Side-chain changes in a minibinder designed against chemotaxis protein CheW

The target was chemotaxis protein CheW from Eubacteriales.

Target sequence: MAAEVSKQYIIIYLNNIPHAIEIKYIESIIVMQNITRIPKAQSYFKGVINLRGDVVPVMSLRLRLKMDECDYTNSTRIIILKLEEHGAPVGVIVDAVKEVISLDDSDIEKLSYDETEEKASNSLGIGKYKDELISILNVPSIIGGEKKND

Starting binder sequence: GYRKTKKLLKEQGKMESVFIVAEVAFGPNLDKYSTREILVSVMKAFLTIMKEQGQITEEEFEEFMKELDNQ

All structures and outcomes described here came from model predictions, and none was measured by experiment.

Design 1 changed binder Phe26 to Gly and Gln53 to Met, with the starting binder as the reference. Phe26, in helix 2, had packed against target Ile38, Lys40 and Ala41, while Gln53, in helix 4, had hydrogen-bonded to target Asn50. Predicted affinity was much lower. Gly26 only grazed target Gln42, and Met53 lay against target Asn50 and Gly53 without the hydrogen bond. New bonds from binder Asn29 to the target backbone did not compensate. Removing the aromatic ring was a likely cause, although the changes were not tested separately.

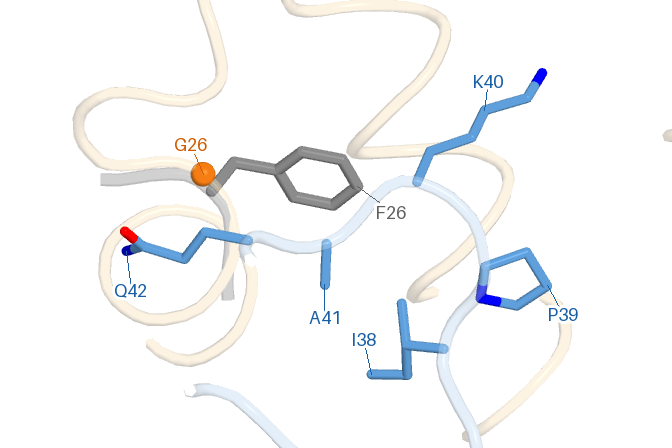
Phe26 to Gly near target Ile38, Lys40 and Ala41, with the old side chain in gray, the new one in orange and target residues in blue. Each close-up shows one of several predicted models, with close polar atoms joined by dashes; the discussion ignores those that don't recur across predictions.

Design 2 combined Val21 to Phe with Ser41 to Glu. Val21, in helix 2, had rested on target Val48, and Ser41, in helix 4, had scarcely reached target Ile38 and Pro39. The pair was expected to hurt badly, and the binder could not be placed reliably on the target. A phenyl ring may have been too large for the space beside target Val48, but the added charge could also have contributed.

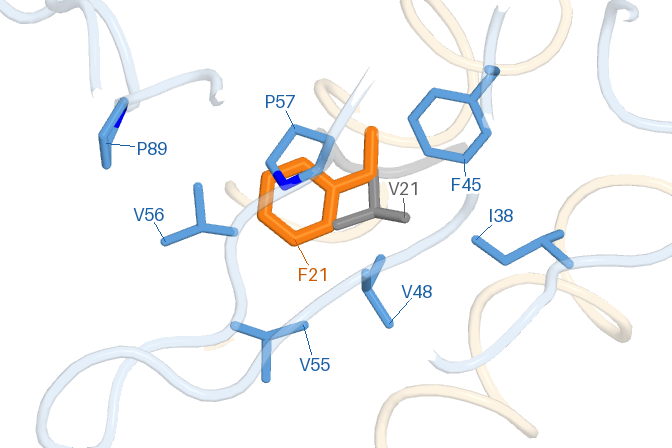
Val21 to Phe among target Phe45, Val48, Val55 and Pro57.

In design 3, Glu37 became Arg and Gln53 became Leu. Glu37, in helix 4, had formed a salt bridge with target Lys40, and Gln53 had bonded to target Asn50. Predicted affinity was essentially unchanged, so the reference was kept. Arg37 found no stable partner, and Leu53 still packed on target Asn50. Neither polar interaction appeared essential, perhaps because water competes well for such groups.

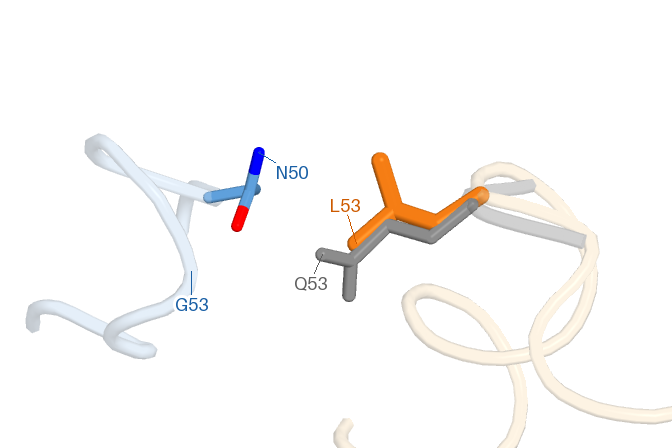
Gln53 to Leu beside target Asn50 and Gly53.

Design 4 changed Gly27 to Asn in the loop after helix 2, where the glycine had lightly touched target Gln42. This was expected to hurt. Asn27 gained a hydrogen bond to target Gln42 involving the backbone, so the contacts did not explain the result. The turn may favor a geometry that glycine adopts most easily.

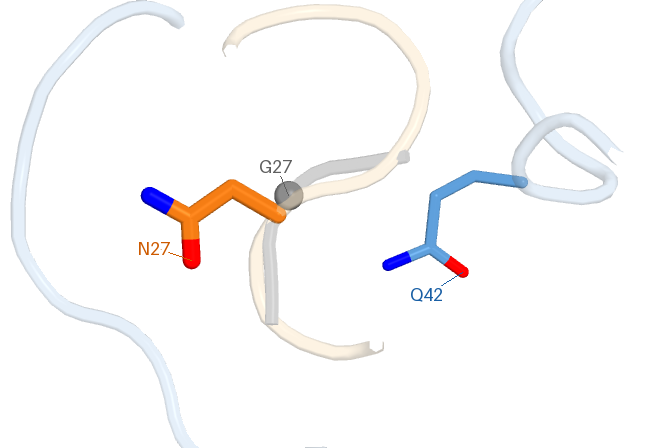
Gly27 to Asn next to target Gln42.

Design 5 paired Phe26 to Glu with Ala45 to Asp. Both binder residues had packed on target Ile38, Ala45 from helix 4, and Phe26 had also covered target Lys40 and Ala41. Predicted affinity fell steeply, and no dependable bound structure emerged. Two carboxylates probably suited this nonpolar patch poorly, since burying a charge means stripping away its water.

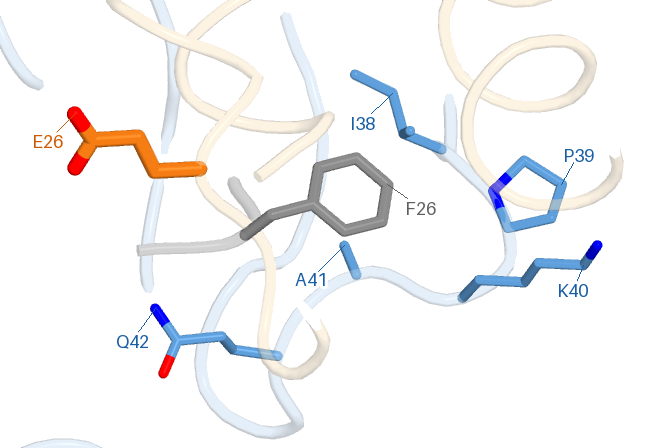
Phe26 to Glu, with the variant laid onto the reference pose near target Ile38, Lys40 and Ala41.

Design 6 changed only Ala45 to Arg, replacing the methyl group that had sat against target Ile38. The result was a far lower predicted affinity, with the binder's position left uncertain. The helix probably approached the target too closely here to admit a long, charged side chain.

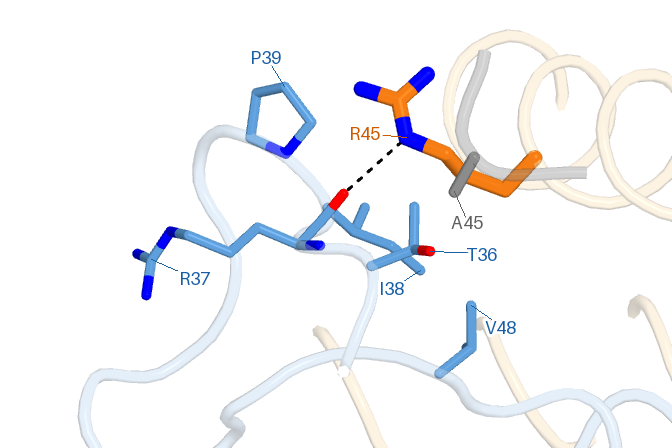
Ala45 to Arg near target Thr36, Ile38 and Val48.

Design 7 changed Phe26 to Ala and Pro28 to Ala. Phe26 had lain across target Ile38, Lys40 and Ala41, whereas Pro28, in helix 3, had only brushed target Gln42 and Lys147. Predicted affinity was lower. Ala26 made a backbone hydrogen bond to target Gln42 but lost the ring's packing, and Ala28 remained marginal. Binder Val21, Ala45 and Thr48 also lost contacts, suggesting that the ring had helped seat helices 2 and 4, though the second change left this uncertain.

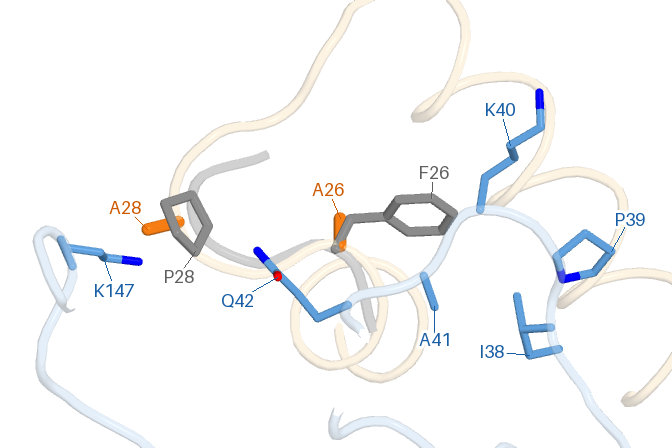
Phe26 to Ala and Pro28 to Ala near target Ile38, Lys40, Gln42 and Lys147.

In design 8, Ser41 was changed to His. The serine had made only glancing contact with target Ile38 and Pro39. This change was expected to help, and the design became the reference. His41 packed on target Pro39. Its flat ring probably spanned a gap that serine was too short to fill, and aromatic rings often lie favorably against proline.

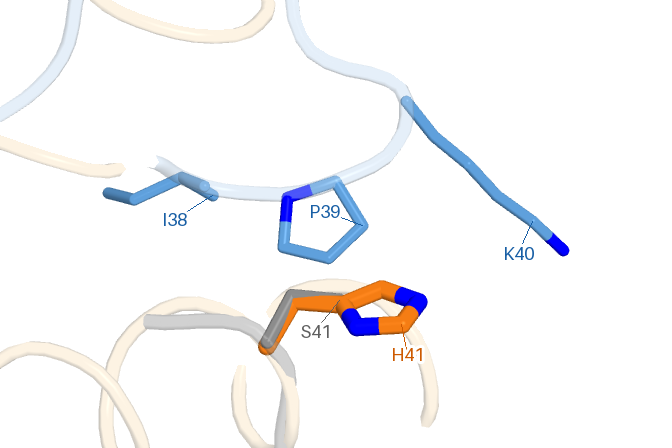
Ser41 to His beside target Ile38, Pro39 and Lys40.

Design 9 added Ser17 to Lys and Asn29 to Leu to the His41 reference. Ser17, in helix 2, had no lasting target contact, and Asn29, in helix 3, had just reached target Gln42. Predicted affinity hardly moved, and neither change was retained. Lys17 formed a salt bridge with target Asp54 and packed on target Val55, while Leu29 packed on target Gln42. The cost of immobilizing and partly desolvating the lysine may have offset these contacts.

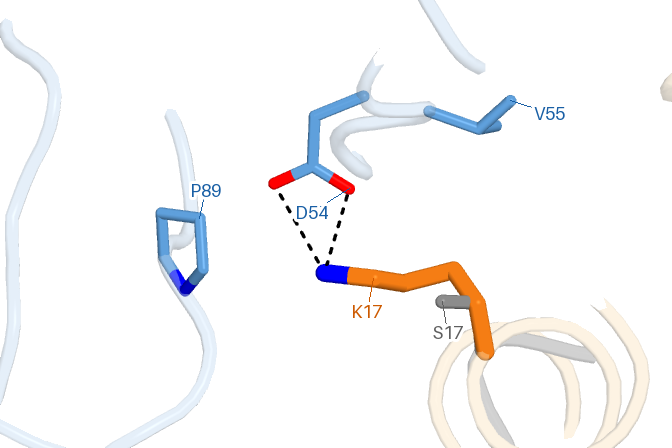
Ser17 to Lys near target Asp54, Val55 and Pro89.

Design 10 changed Tyr33 to Met and Ala45 to Val. Tyr33, in a loop, had leaned on target Lys40, and Ala45 on target Ile38. Together the changes were expected to hurt severely, and the model found no trustworthy binding arrangement. Given the result with Arg45, even valine may have crowded this position, although losing the tyrosine ring could not be excluded as a cause.

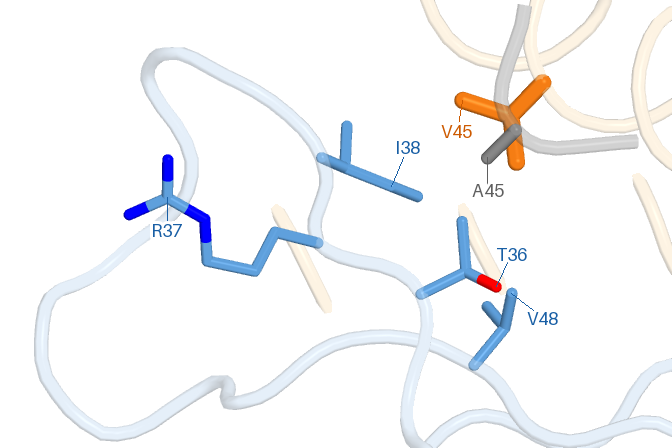
Ala45 to Val near target Thr36, Ile38 and Val48.

Design 11 brought together Val24 to Pro and Gln53 to Met. Val24, in helix 2, had packed on target Phe45 and Pro57 and made a backbone hydrogen bond to target Gln42; Gln53 had bonded to target Asn50. Predicted affinity dropped sharply. Pro24 kept its hydrogen bond but lost the packing, and Met53 again traded its bond for contact with target Gly53. Proline, which lacks the amide hydrogen a helix needs, was the likelier cause, but Met53 was never tested alone.

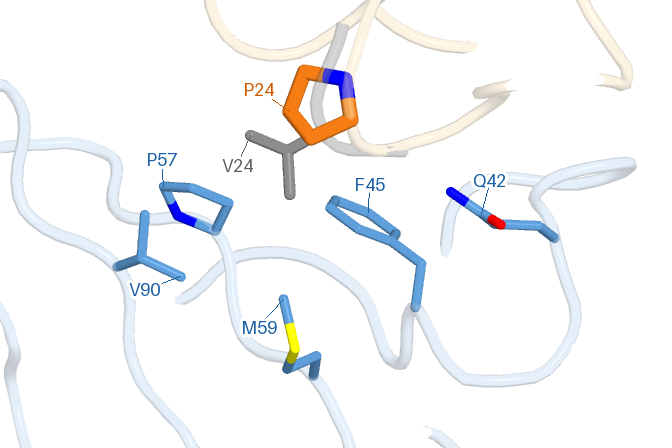
Val24 to Pro near target Gln42, Phe45 and Pro57.

Design 12 changed Pro28 to Ser and Asn29 to Leu, both helix 3 residues that had only skimmed target Gln42. Predicted affinity was higher, and this design, which retained His41, became the reference. Ser28 hydrogen-bonded to target Gln42 while Leu29 packed against it. Binder Val24 gained contact with target Val90, and the backbone bond to target Gln42 passed from Val24 to binder Phe26. Since Leu29 had brought no net gain in design 9, the benefit probably came from the serine hydroxyl or from the two changes cooperating.

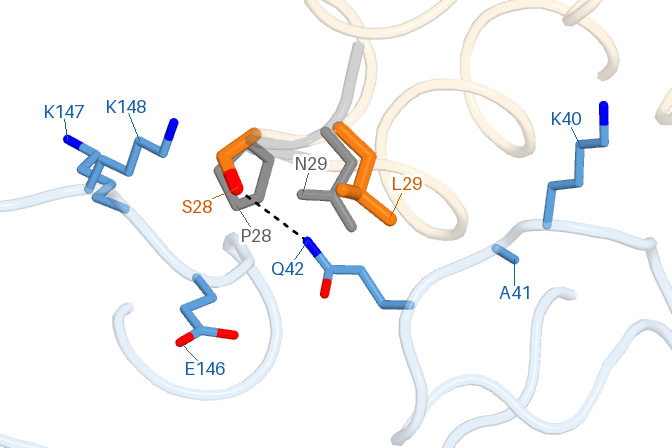
Pro28 to Ser and Asn29 to Leu near target Lys40, Ala41 and Gln42.

Design 13 combined Thr5 to Val with Gln53 to Arg. Thr5, in helix 1, had no consistent target contact, and Gln53 had hydrogen-bonded to target Asn50. The combination was expected to hurt. Val5 stayed out of the interface, and Arg53 packed on target Asn50 without the bond. Leu53 had lost that bond with no net penalty, so a positive charge near target Arg52, or an effect of Val5 on the fold, seemed more plausible.

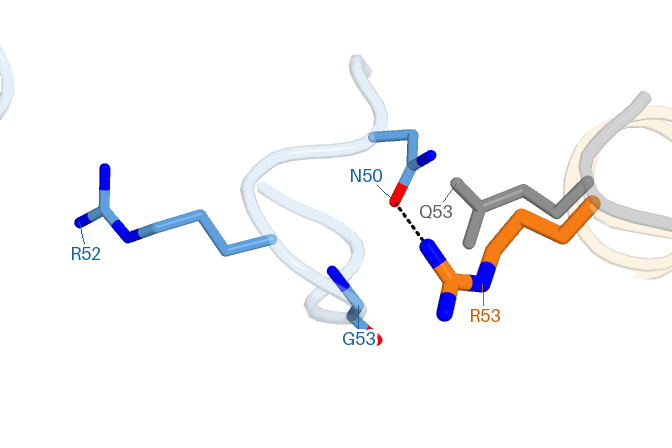
Gln53 to Arg near target Asn50, Arg52 and Gly53.

In design 14, Val21 became Ile and Ala45 became Val. Val21 had packed on target Val48 and Pro57, and Ala45 on target Ile38. Predicted affinity was far below that of the reference. Ile21 additionally reached target Val55, and Val45 reached target Thr36 and Val48. However, binder Lys14 lost its hydrogen bond to the backbone of target Gly53, binder Thr48 left target Thr36, and binder Ile49 left target Val48. The extra bulk probably wedged the surfaces apart, with Val45 the stronger suspect given the other results at that position.

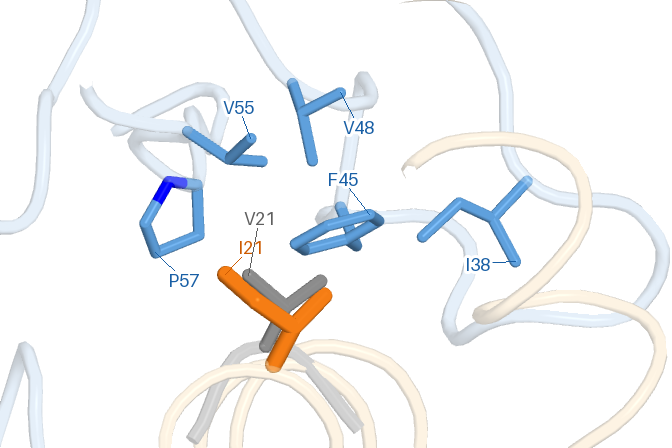
Val21 to Ile among target Val48, Val55 and Pro57.

Design 15 changed Val24 to Ile, where the valine had touched target Phe45, Pro57 and Val90. The change was expected to make little difference and was not kept. Ile24 maintained packing on target Phe45 and Pro57 but not Val90. The site apparently accepted either branched nonpolar side chain, with no reward for the extra carbon.

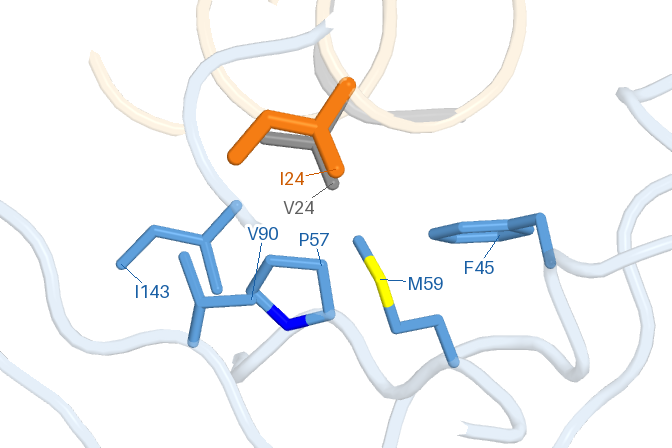
Val24 to Ile near target Phe45, Pro57 and Val90.

Design 16 changed Asp31 to Gly in helix 3, at a position with no steady contact to the target. A large fall in predicted affinity followed. Gly31 made no stable contact either, but the binder shifted. Its Lys14 and Phe26 lost hydrogen bonds to target Gly53 and Gln42, respectively, and its Val24 left target Val90. Glycine may have loosened the short helix that positioned the neighboring interface residues.

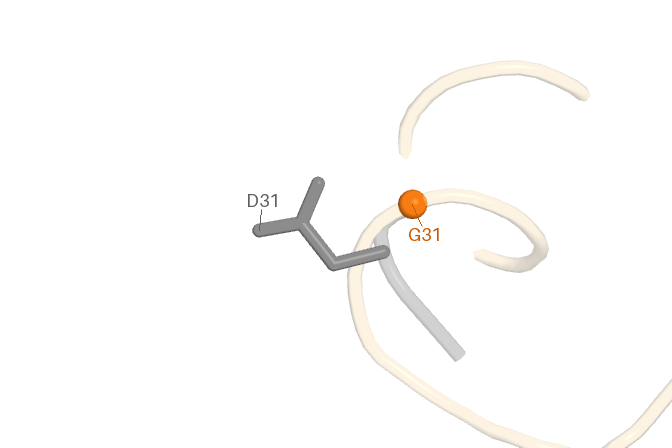
Asp31 to Gly, with the reference binder laid onto the new pose and no target residue close enough to be drawn.

Design 17 changed Val21 to Glu, replacing the side chain that had nestled against target Val48 and Pro57. This was expected to hurt greatly, and no convincing complex was obtained. The carboxylate would probably have been buried among nonpolar residues with no partner for its charge.

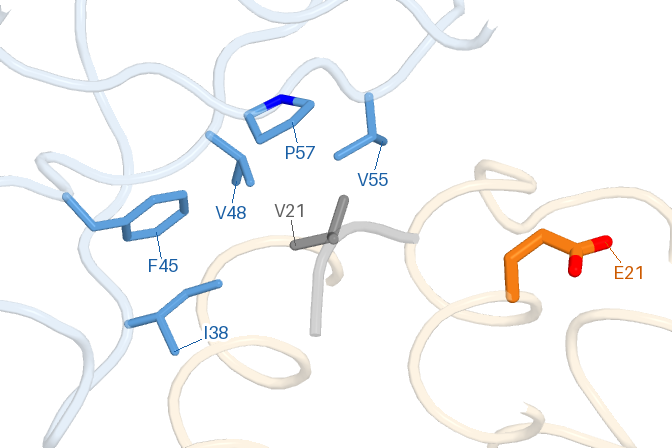
Val21 to Glu, with the variant laid onto the reference pose near target Val48, Val55 and Pro57.

The best design overall was design 12, which carried Ser41 to His, Pro28 to Ser and Asn29 to Leu. Its predicted affinity was much higher than that of the starting binder, and its interface was modelled with confidence.

Final binder sequence: GYRKTKKLLKEQGKMESVFIVAEVAFGSLLDKYSTREILVHVMKAFLTIMKEQGQITEEEFEEFMKELDNQ

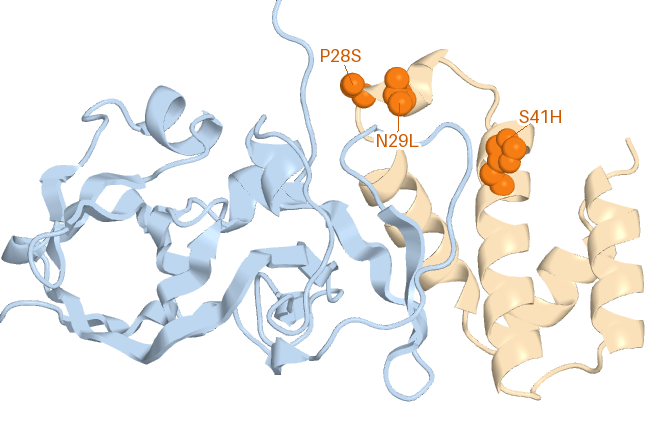
The final complex, with the target in pale blue, the binder in pale orange and side chains that differ from the start as orange spheres.

Taken together, the predictions favored a closely fitted nonpolar core on binder helices 2 and 4. It comprised a compact valine at 21 against target Val48 and Pro57, valine or isoleucine at 24 against target Phe45, a large aromatic ring at 26 over target Ile38, Lys40 and Ala41, and a small alanine at 45 against target Ile38. Binder Val42, Phe46 and Ile49 completed the packing but were never varied. At the edge, the predictions favored histidine at 41 against target Pro39, and serine at 28 with leucine at 29 around target Gln42, whereas salt bridges to target Lys40 and Asp54 showed no clear value. They argued against added bulk or charge at binder positions 21 and 45, removal of the Phe26 ring, proline in helix 2, replacement of Gly27 with asparagine, and glycine at 31.